User: The target is an orphan protein.

Target sequence: MSYPKIIIYNEEIEIAHQQSDVDCFLYGISEHEQKNVRVLEESGTYHTLLGKACQPLSADELGVYVKHYLANEGQCCLSKIQQLSPQQAFDLLAIN

Starting antibody Fv: VH: DVQLQESGPSLVKPSQTLSLTCSVTGDSITSNGWSWIRKFPGNRLEYMGFVDGDGGTYYNPSLKSRISITRDTSKNQYYLDLNSVTTEDTATYYCANDIDGYWGQGTLVTVSA VL: DIVLTQSPATLSVTPGNSVSLSCRASQSVSRFLHWYQQKSHESPRLLIKYAKILNSGIPSRFSGSGSGTDFTLSINSVETEDFGMYFCQQTFSDIDTFGGGTKLEIK

Advisor: All structures and binding effects here are computed, not measured.

User: Numbering each chain sequentially, with H: for heavy, L: for light and no prefix for the target, does threonine in place of L:Ser30 strengthen or weaken binding?

Advisor: It is predicted to strengthen it. Both residues only graze Gln75 from CDR-L1, but nearby L:Phe32 now packs against Ile95. The added methyl may help settle the loop. This becomes the current lead.

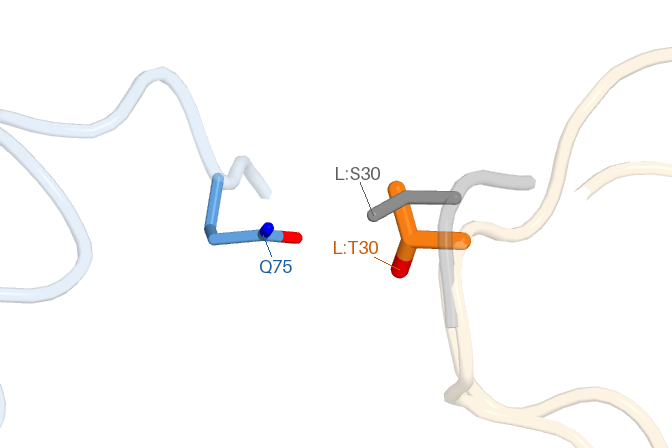
Threonine in place of L:Ser30 near Gln75, with the old side chain gray, the new one orange and target residues blue. Each close-up shows one of several predicted models, with close polar atoms joined by dashes; the description keeps to bonds found in a majority of the models.

User: Explain what tyrosine in place of both L:Phe32 and L:Asp94, with glutamine in place of L:Ser93, does.

Advisor: It greatly impairs predicted binding. L:Phe32 rests against Gln75 and Ile95, L:Asp94 against Cys77, and L:Ser93 brushes Cys77 and Lys80. The variant has no reliable pose. Every replacement is larger, so crowding is plausible.

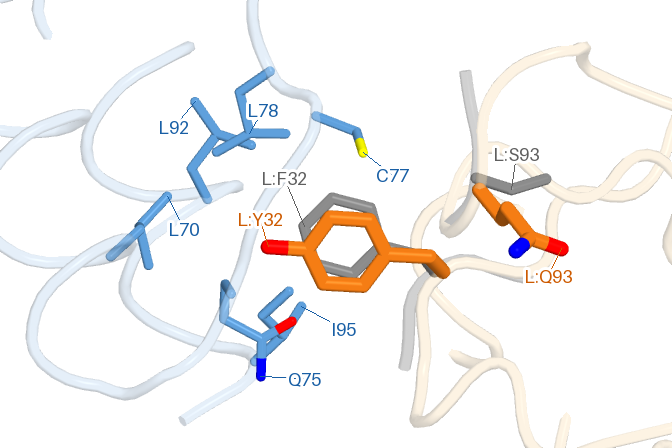
Tyrosine in place of L:Phe32 and glutamine in place of L:Ser93, with Gln75, Cys77 and Ile95.

User: Would valine in place of L:Ile53, serine in place of L:Thr91 and glycine in place of L:Phe92 help or hurt?

Advisor: Help, by prediction, and all three carry forward. Valine keeps the Asp91 packing, serine newly grazes Cys77 and Lys80, and glycine trades the ring's Cys76 packing for light contact along Gln75–Cys77. L:Arg31 gains a hydrogen bond to the Leu92 backbone, though L:Phe32 leaves Ile95 and L:Asp94 leaves Cys77. Smaller residues may let the light chain seat better, but none earns individual credit.

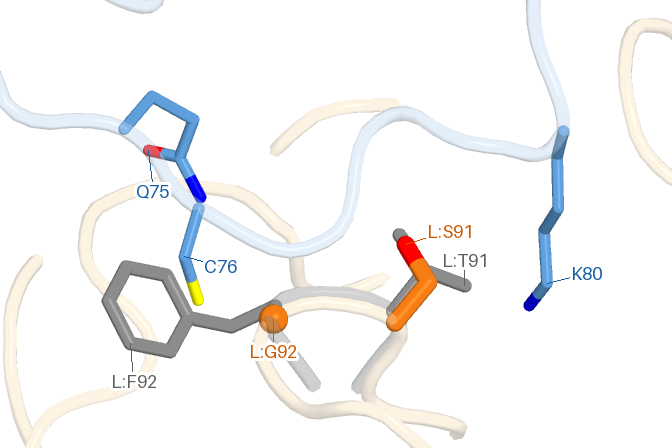
Glycine in place of L:Phe92 and serine in place of L:Thr91, with Gln75, Cys76 and Lys80.

User: Classify histidine in place of L:Arg31: enhancing, neutral or detrimental?

Advisor: Enhancing, as modelled. Histidine keeps the bond to the Leu92 backbone and packs on Ala94 instead of Ile95. L:Lys52 now rests against Ala94 and bonds to its backbone, while H:Tyr47 loses its Lys80 bond and H:Asp52 its Gln82 packing. A compact donor may suit this helix end better than flexible arginine. It joins the current lead.

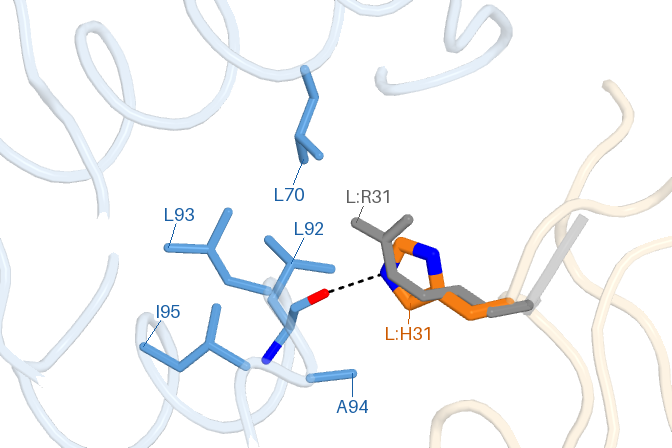
Histidine in place of L:Arg31, with Leu92, Ala94 and Ile95.

User: I'm considering asparagine in place of H:Ser31, valine in place of H:Gly33 and glycine in place of L:Tyr50. Worth it?

Advisor: Probably not; predicted binding falls sharply, with no dependable pose. H:Ser31 and H:Gly33 pair backbone to backbone with Gln83 and Lys80, and L:Tyr50 covers Asp91 and Leu92. Valine could obstruct that pairing, while glycine removes the aromatic surface.

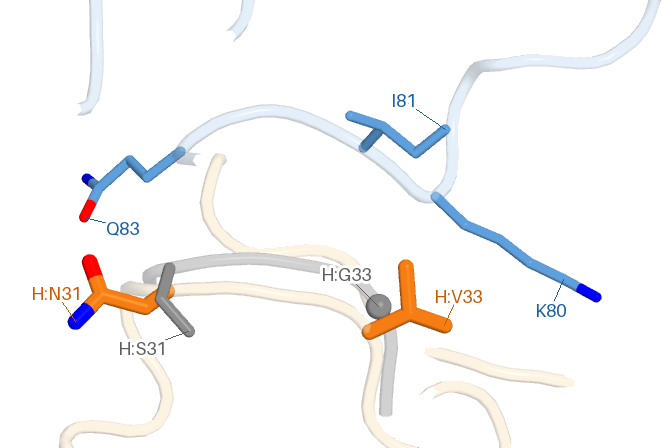
Asparagine in place of H:Ser31 and valine in place of H:Gly33, overlaid on the current lead's pose near Lys80 and Gln83.

User: Does methionine in place of H:Ile99, with arginine in place of L:Tyr50, strengthen or weaken binding?

Advisor: It is predicted to weaken it greatly. The original residues lie against the target helix, isoleucine at Gln88 and tyrosine at Asp91 and Leu92. The variant finds no convincing placement, perhaps because flexible chains replace firm packing surfaces.

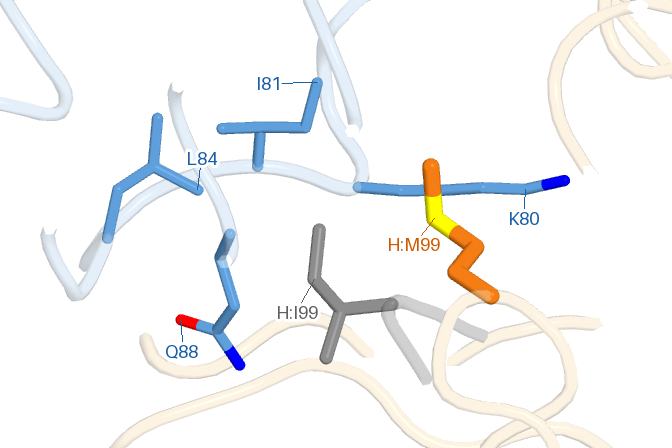
Methionine in place of H:Ile99, overlaid on the current lead's pose near Leu84 and Gln88.

User: Explain the effect of aspartate in place of H:Asn32, glutamate in place of H:Asp98 and tyrosine in place of L:His31.

Advisor: They severely impair computed binding, leaving the pose uncertain. H:Asn32 bonds to the backbone of Gln82 and Gln83, and aspartate lacks its side-chain donor. Glutamate lengthens a residue already against Lys80, and tyrosine may not reproduce histidine's Leu92 bond. Any could be responsible.

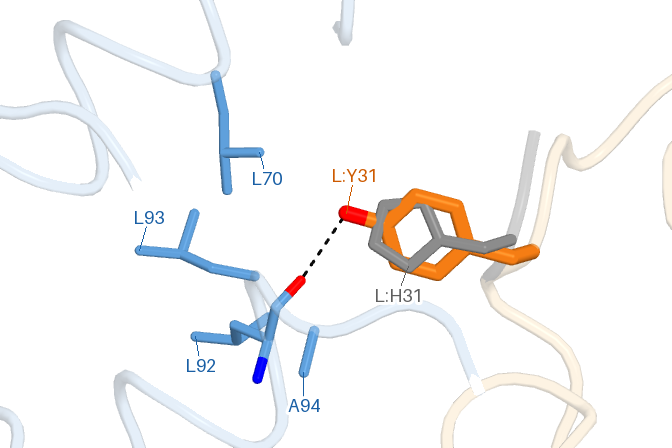
Tyrosine in place of L:His31, with Leu92, Leu93 and Ala94.

User: Would threonine in place of H:Ser31, glutamate in place of H:Asp54 and serine in place of L:Thr30 help or hurt?

Advisor: Hurt, in the prediction. Threonine packs against Gln83 but loses the backbone pairing, and serine gives up the Gln75 hydrogen bond that L:Thr30 makes in the current lead. Glutamate packs on Gln82, which aspartate only skims, and H:Tyr47 regains its Lys80 bond, apparently without compensating.

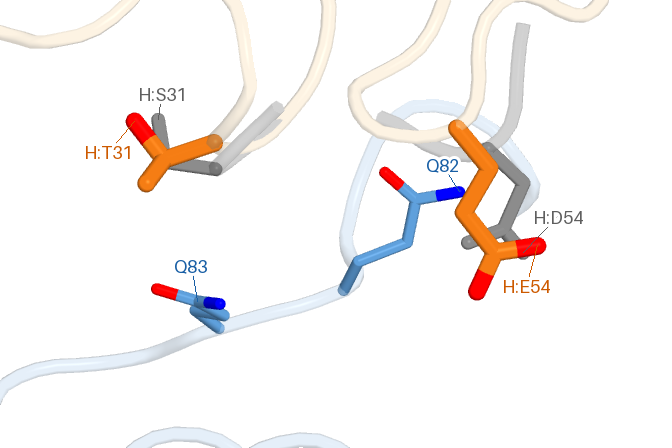
Threonine in place of H:Ser31 and glutamate in place of H:Asp54, with Gln82 and Gln83.

User: How would you classify valine in place of H:Asn32, arginine in place of H:Gly33 and asparagine in place of H:Tyr58?

Advisor: Strongly detrimental to predicted affinity, with no trustworthy pose. Valine cannot make asparagine's side-chain bonds to Gln82 and Gln83, arginine brings bulk and like charge beside Lys80, and the ring against Ser79 disappears. Each may contribute.

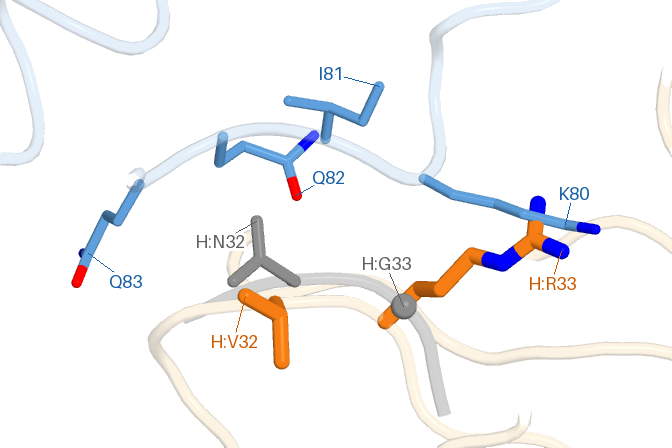
Valine in place of H:Asn32 and arginine in place of H:Gly33, overlaid on the current lead's pose along Lys80–Gln83.

User: Is methionine in place of L:Ala51, with serine in place of L:Asp96, worth trying?

Advisor: Probably, yes. A binding gain is predicted, and both enter the current lead. Neither residue at L:51 steadily touches the target. Serine replaces the Lys80 salt bridge with a hydrogen bond, while L:Asp94 gains Cys77 packing and a backbone bond to Lys80, and H:Tyr58 bonds to Ser79. This network may outweigh the lost charge pair, though methionine could also contribute.

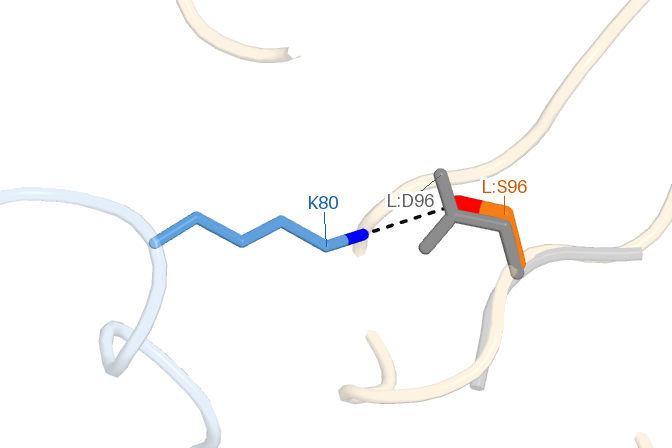
Serine in place of L:Asp96, with Lys80.

User: Does serine in place of H:Gly33 strengthen or weaken binding?

Advisor: It is predicted to weaken it greatly. Serine packs on Lys80 and bonds to its backbone, and H:Tyr47, H:Asp98 and H:Ile99 gain Lys80 contacts. But glycine's backbone pairing goes, as do the bonds from H:Ser31 and H:Asn32 to the Gln82–Gln83 stretch. Even a small side chain seems to displace CDR-H1, consistent with the valine and arginine variants.

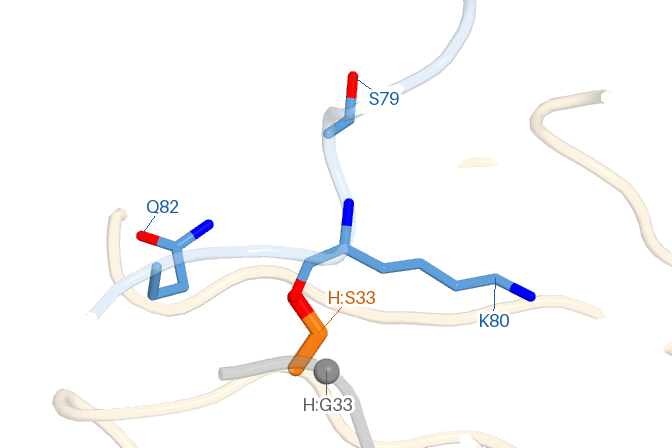
Serine in place of H:Gly33, with Ser79, Lys80 and Gln82.

User: Explain what tryptophan in place of L:Tyr50 and histidine in place of L:Gly92 do.

Advisor: They impair modelled binding. Both keep their predecessors' contacts, tryptophan with Asp91 and Leu92, histidine lightly with Gln75–Cys77. However, L:His31 and L:Lys52 slide from Ala94 to Ile95, losing lysine's backbone bond, and H:Ile99 moves from Gln88 to Leu84. Added bulk probably shifts the fit.

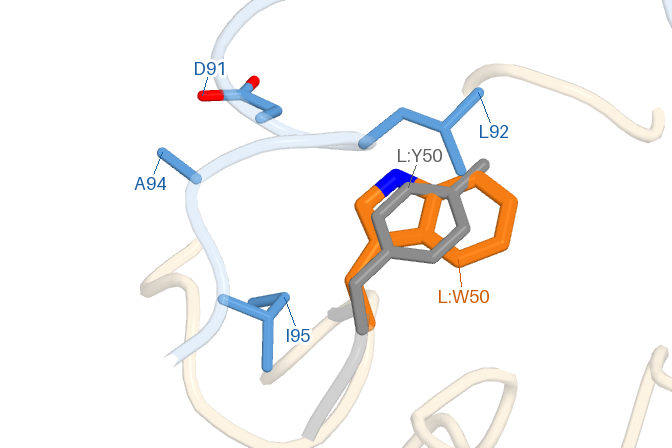
Tryptophan in place of L:Tyr50, with Asp91, Leu92, Ala94 and Ile95.

User: Would glycine in place of H:Tyr58 and threonine in place of L:Asp94 help or hurt?

Advisor: Hurt, by prediction. Glycine forfeits tyrosine's packing and hydrogen bond at Ser79. Threonine keeps the backbone bond to Lys80 but leaves Cys77. H:Tyr47 and H:Asp98 gain bonds to Lys80, yet L:Ser96 loses its own and H:Ser31 unpairs from Gln83, suggesting a looser hold on this loop.

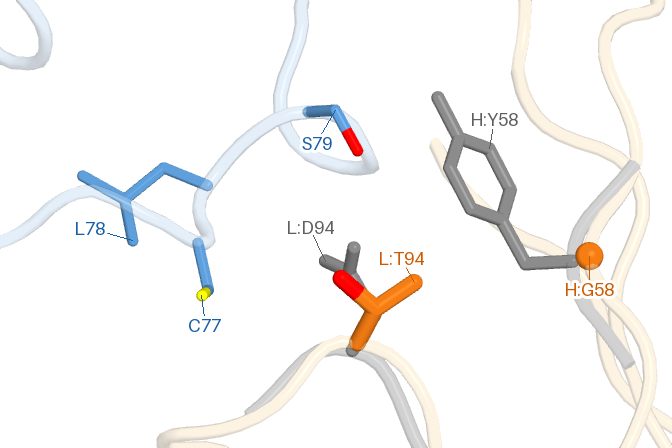
Threonine in place of L:Asp94 and glycine in place of H:Tyr58, with Cys77, Leu78 and Ser79.

User: Classify glutamine in place of H:Asp98 with tyrosine in place of L:His31.

Advisor: Strongly detrimental, as computed, and no pose is credible. Glutamine removes negative charge beside Lys80, and tyrosine may crowd histidine's spot at Leu92 and Ala94. These positions change together in step 7 too, so their effects remain entangled.

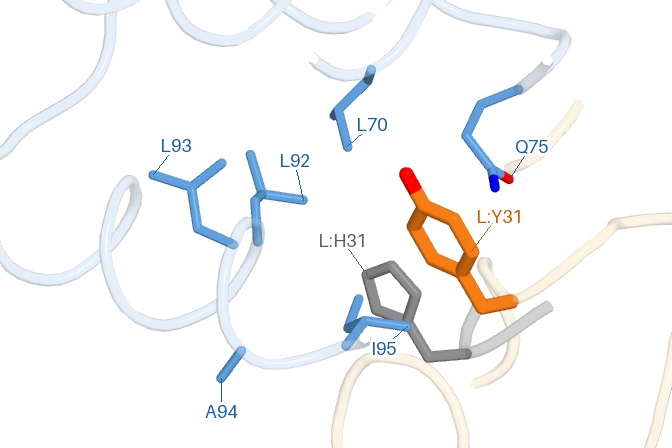
Tyrosine in place of L:His31, with Leu92, Ala94 and Ile95.

User: What about aspartate in place of H:Ser31, proline in place of L:Val53 and tyrosine in place of L:Gly92? Worth it?

Advisor: Probably not; binding is expected to fall steeply. Aspartate loses the backbone pairing and only brushes Gln83. Proline keeps Asp91 but leaves Ala94, as do L:His31 and L:Lys52. Tyrosine adds Cys76 packing, and H:Tyr47 and H:Asp98 bond to Lys80, seemingly too little to offset those losses.

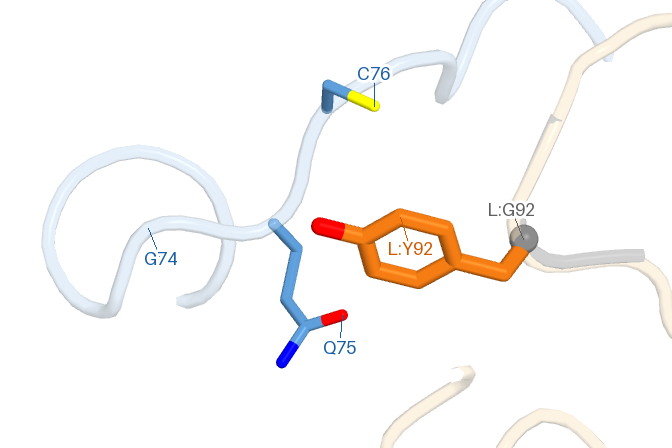
Tyrosine in place of L:Gly92, with Gly74, Gln75 and Cys76.

User: Which design comes out best?

Advisor: The current lead from step 10, with a confidently modelled interface and far better predicted binding than the start. It carries L:Thr30, L:His31, L:Met51, L:Val53, L:Ser91, L:Gly92 and L:Ser96, with the heavy chain unchanged.

Final sequence: VH: DVQLQESGPSLVKPSQTLSLTCSVTGDSITSNGWSWIRKFPGNRLEYMGFVDGDGGTYYNPSLKSRISITRDTSKNQYYLDLNSVTTEDTATYYCANDIDGYWGQGTLVTVSA VL: DIVLTQSPATLSVTPGNSVSLSCRASQSVTHFLHWYQQKSHESPRLLIKYMKVLNSGIPSRFSGSGSGTDFTLSINSVETEDFGMYFCQQSGSDISTFGGGTKLEIK

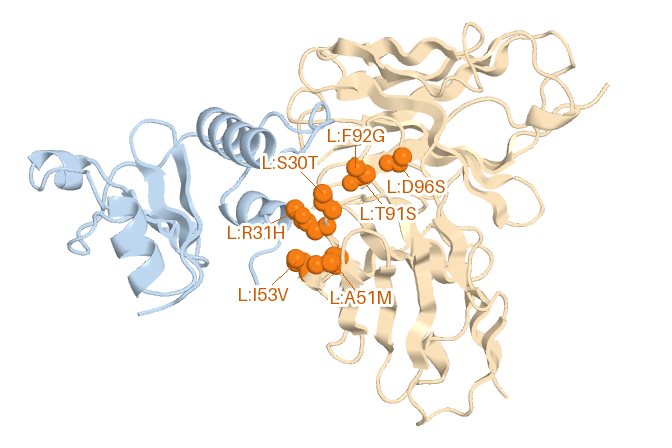
The final complex, with the target pale blue, the binder pale orange and substituted side chains as orange spheres.

User: What does this target want from a binder?

Advisor: The predictions favor backbone hydrogen bonding along Lys80–Gln83, through H:Ser31, the amide of H:Asn32 and glycine at H:33. Around Ser79 and Lys80, they favor aromatic H:Phe50 and H:Tyr58, acidic H:Asp98 and small, polar L:Ser96.

Along Gln88–Ala94, they favor packing from H:Ile99, L:Tyr50 and L:Val53, with polar partners in H:Asp100 for Gln88, L:Lys49 for Asp91, and L:His31 and L:Lys52 for the backbone. Near Gln75–Cys77, L:Thr30 and L:Phe32 fit alongside small residues at L:91 and L:92.

They argue against a side chain at H:33 and, less certainly because those substitutions come in groups, against replacing L:Tyr50 or enlarging L:92. Extra Lys80 contacts do not appear to repay lost backbone bonds.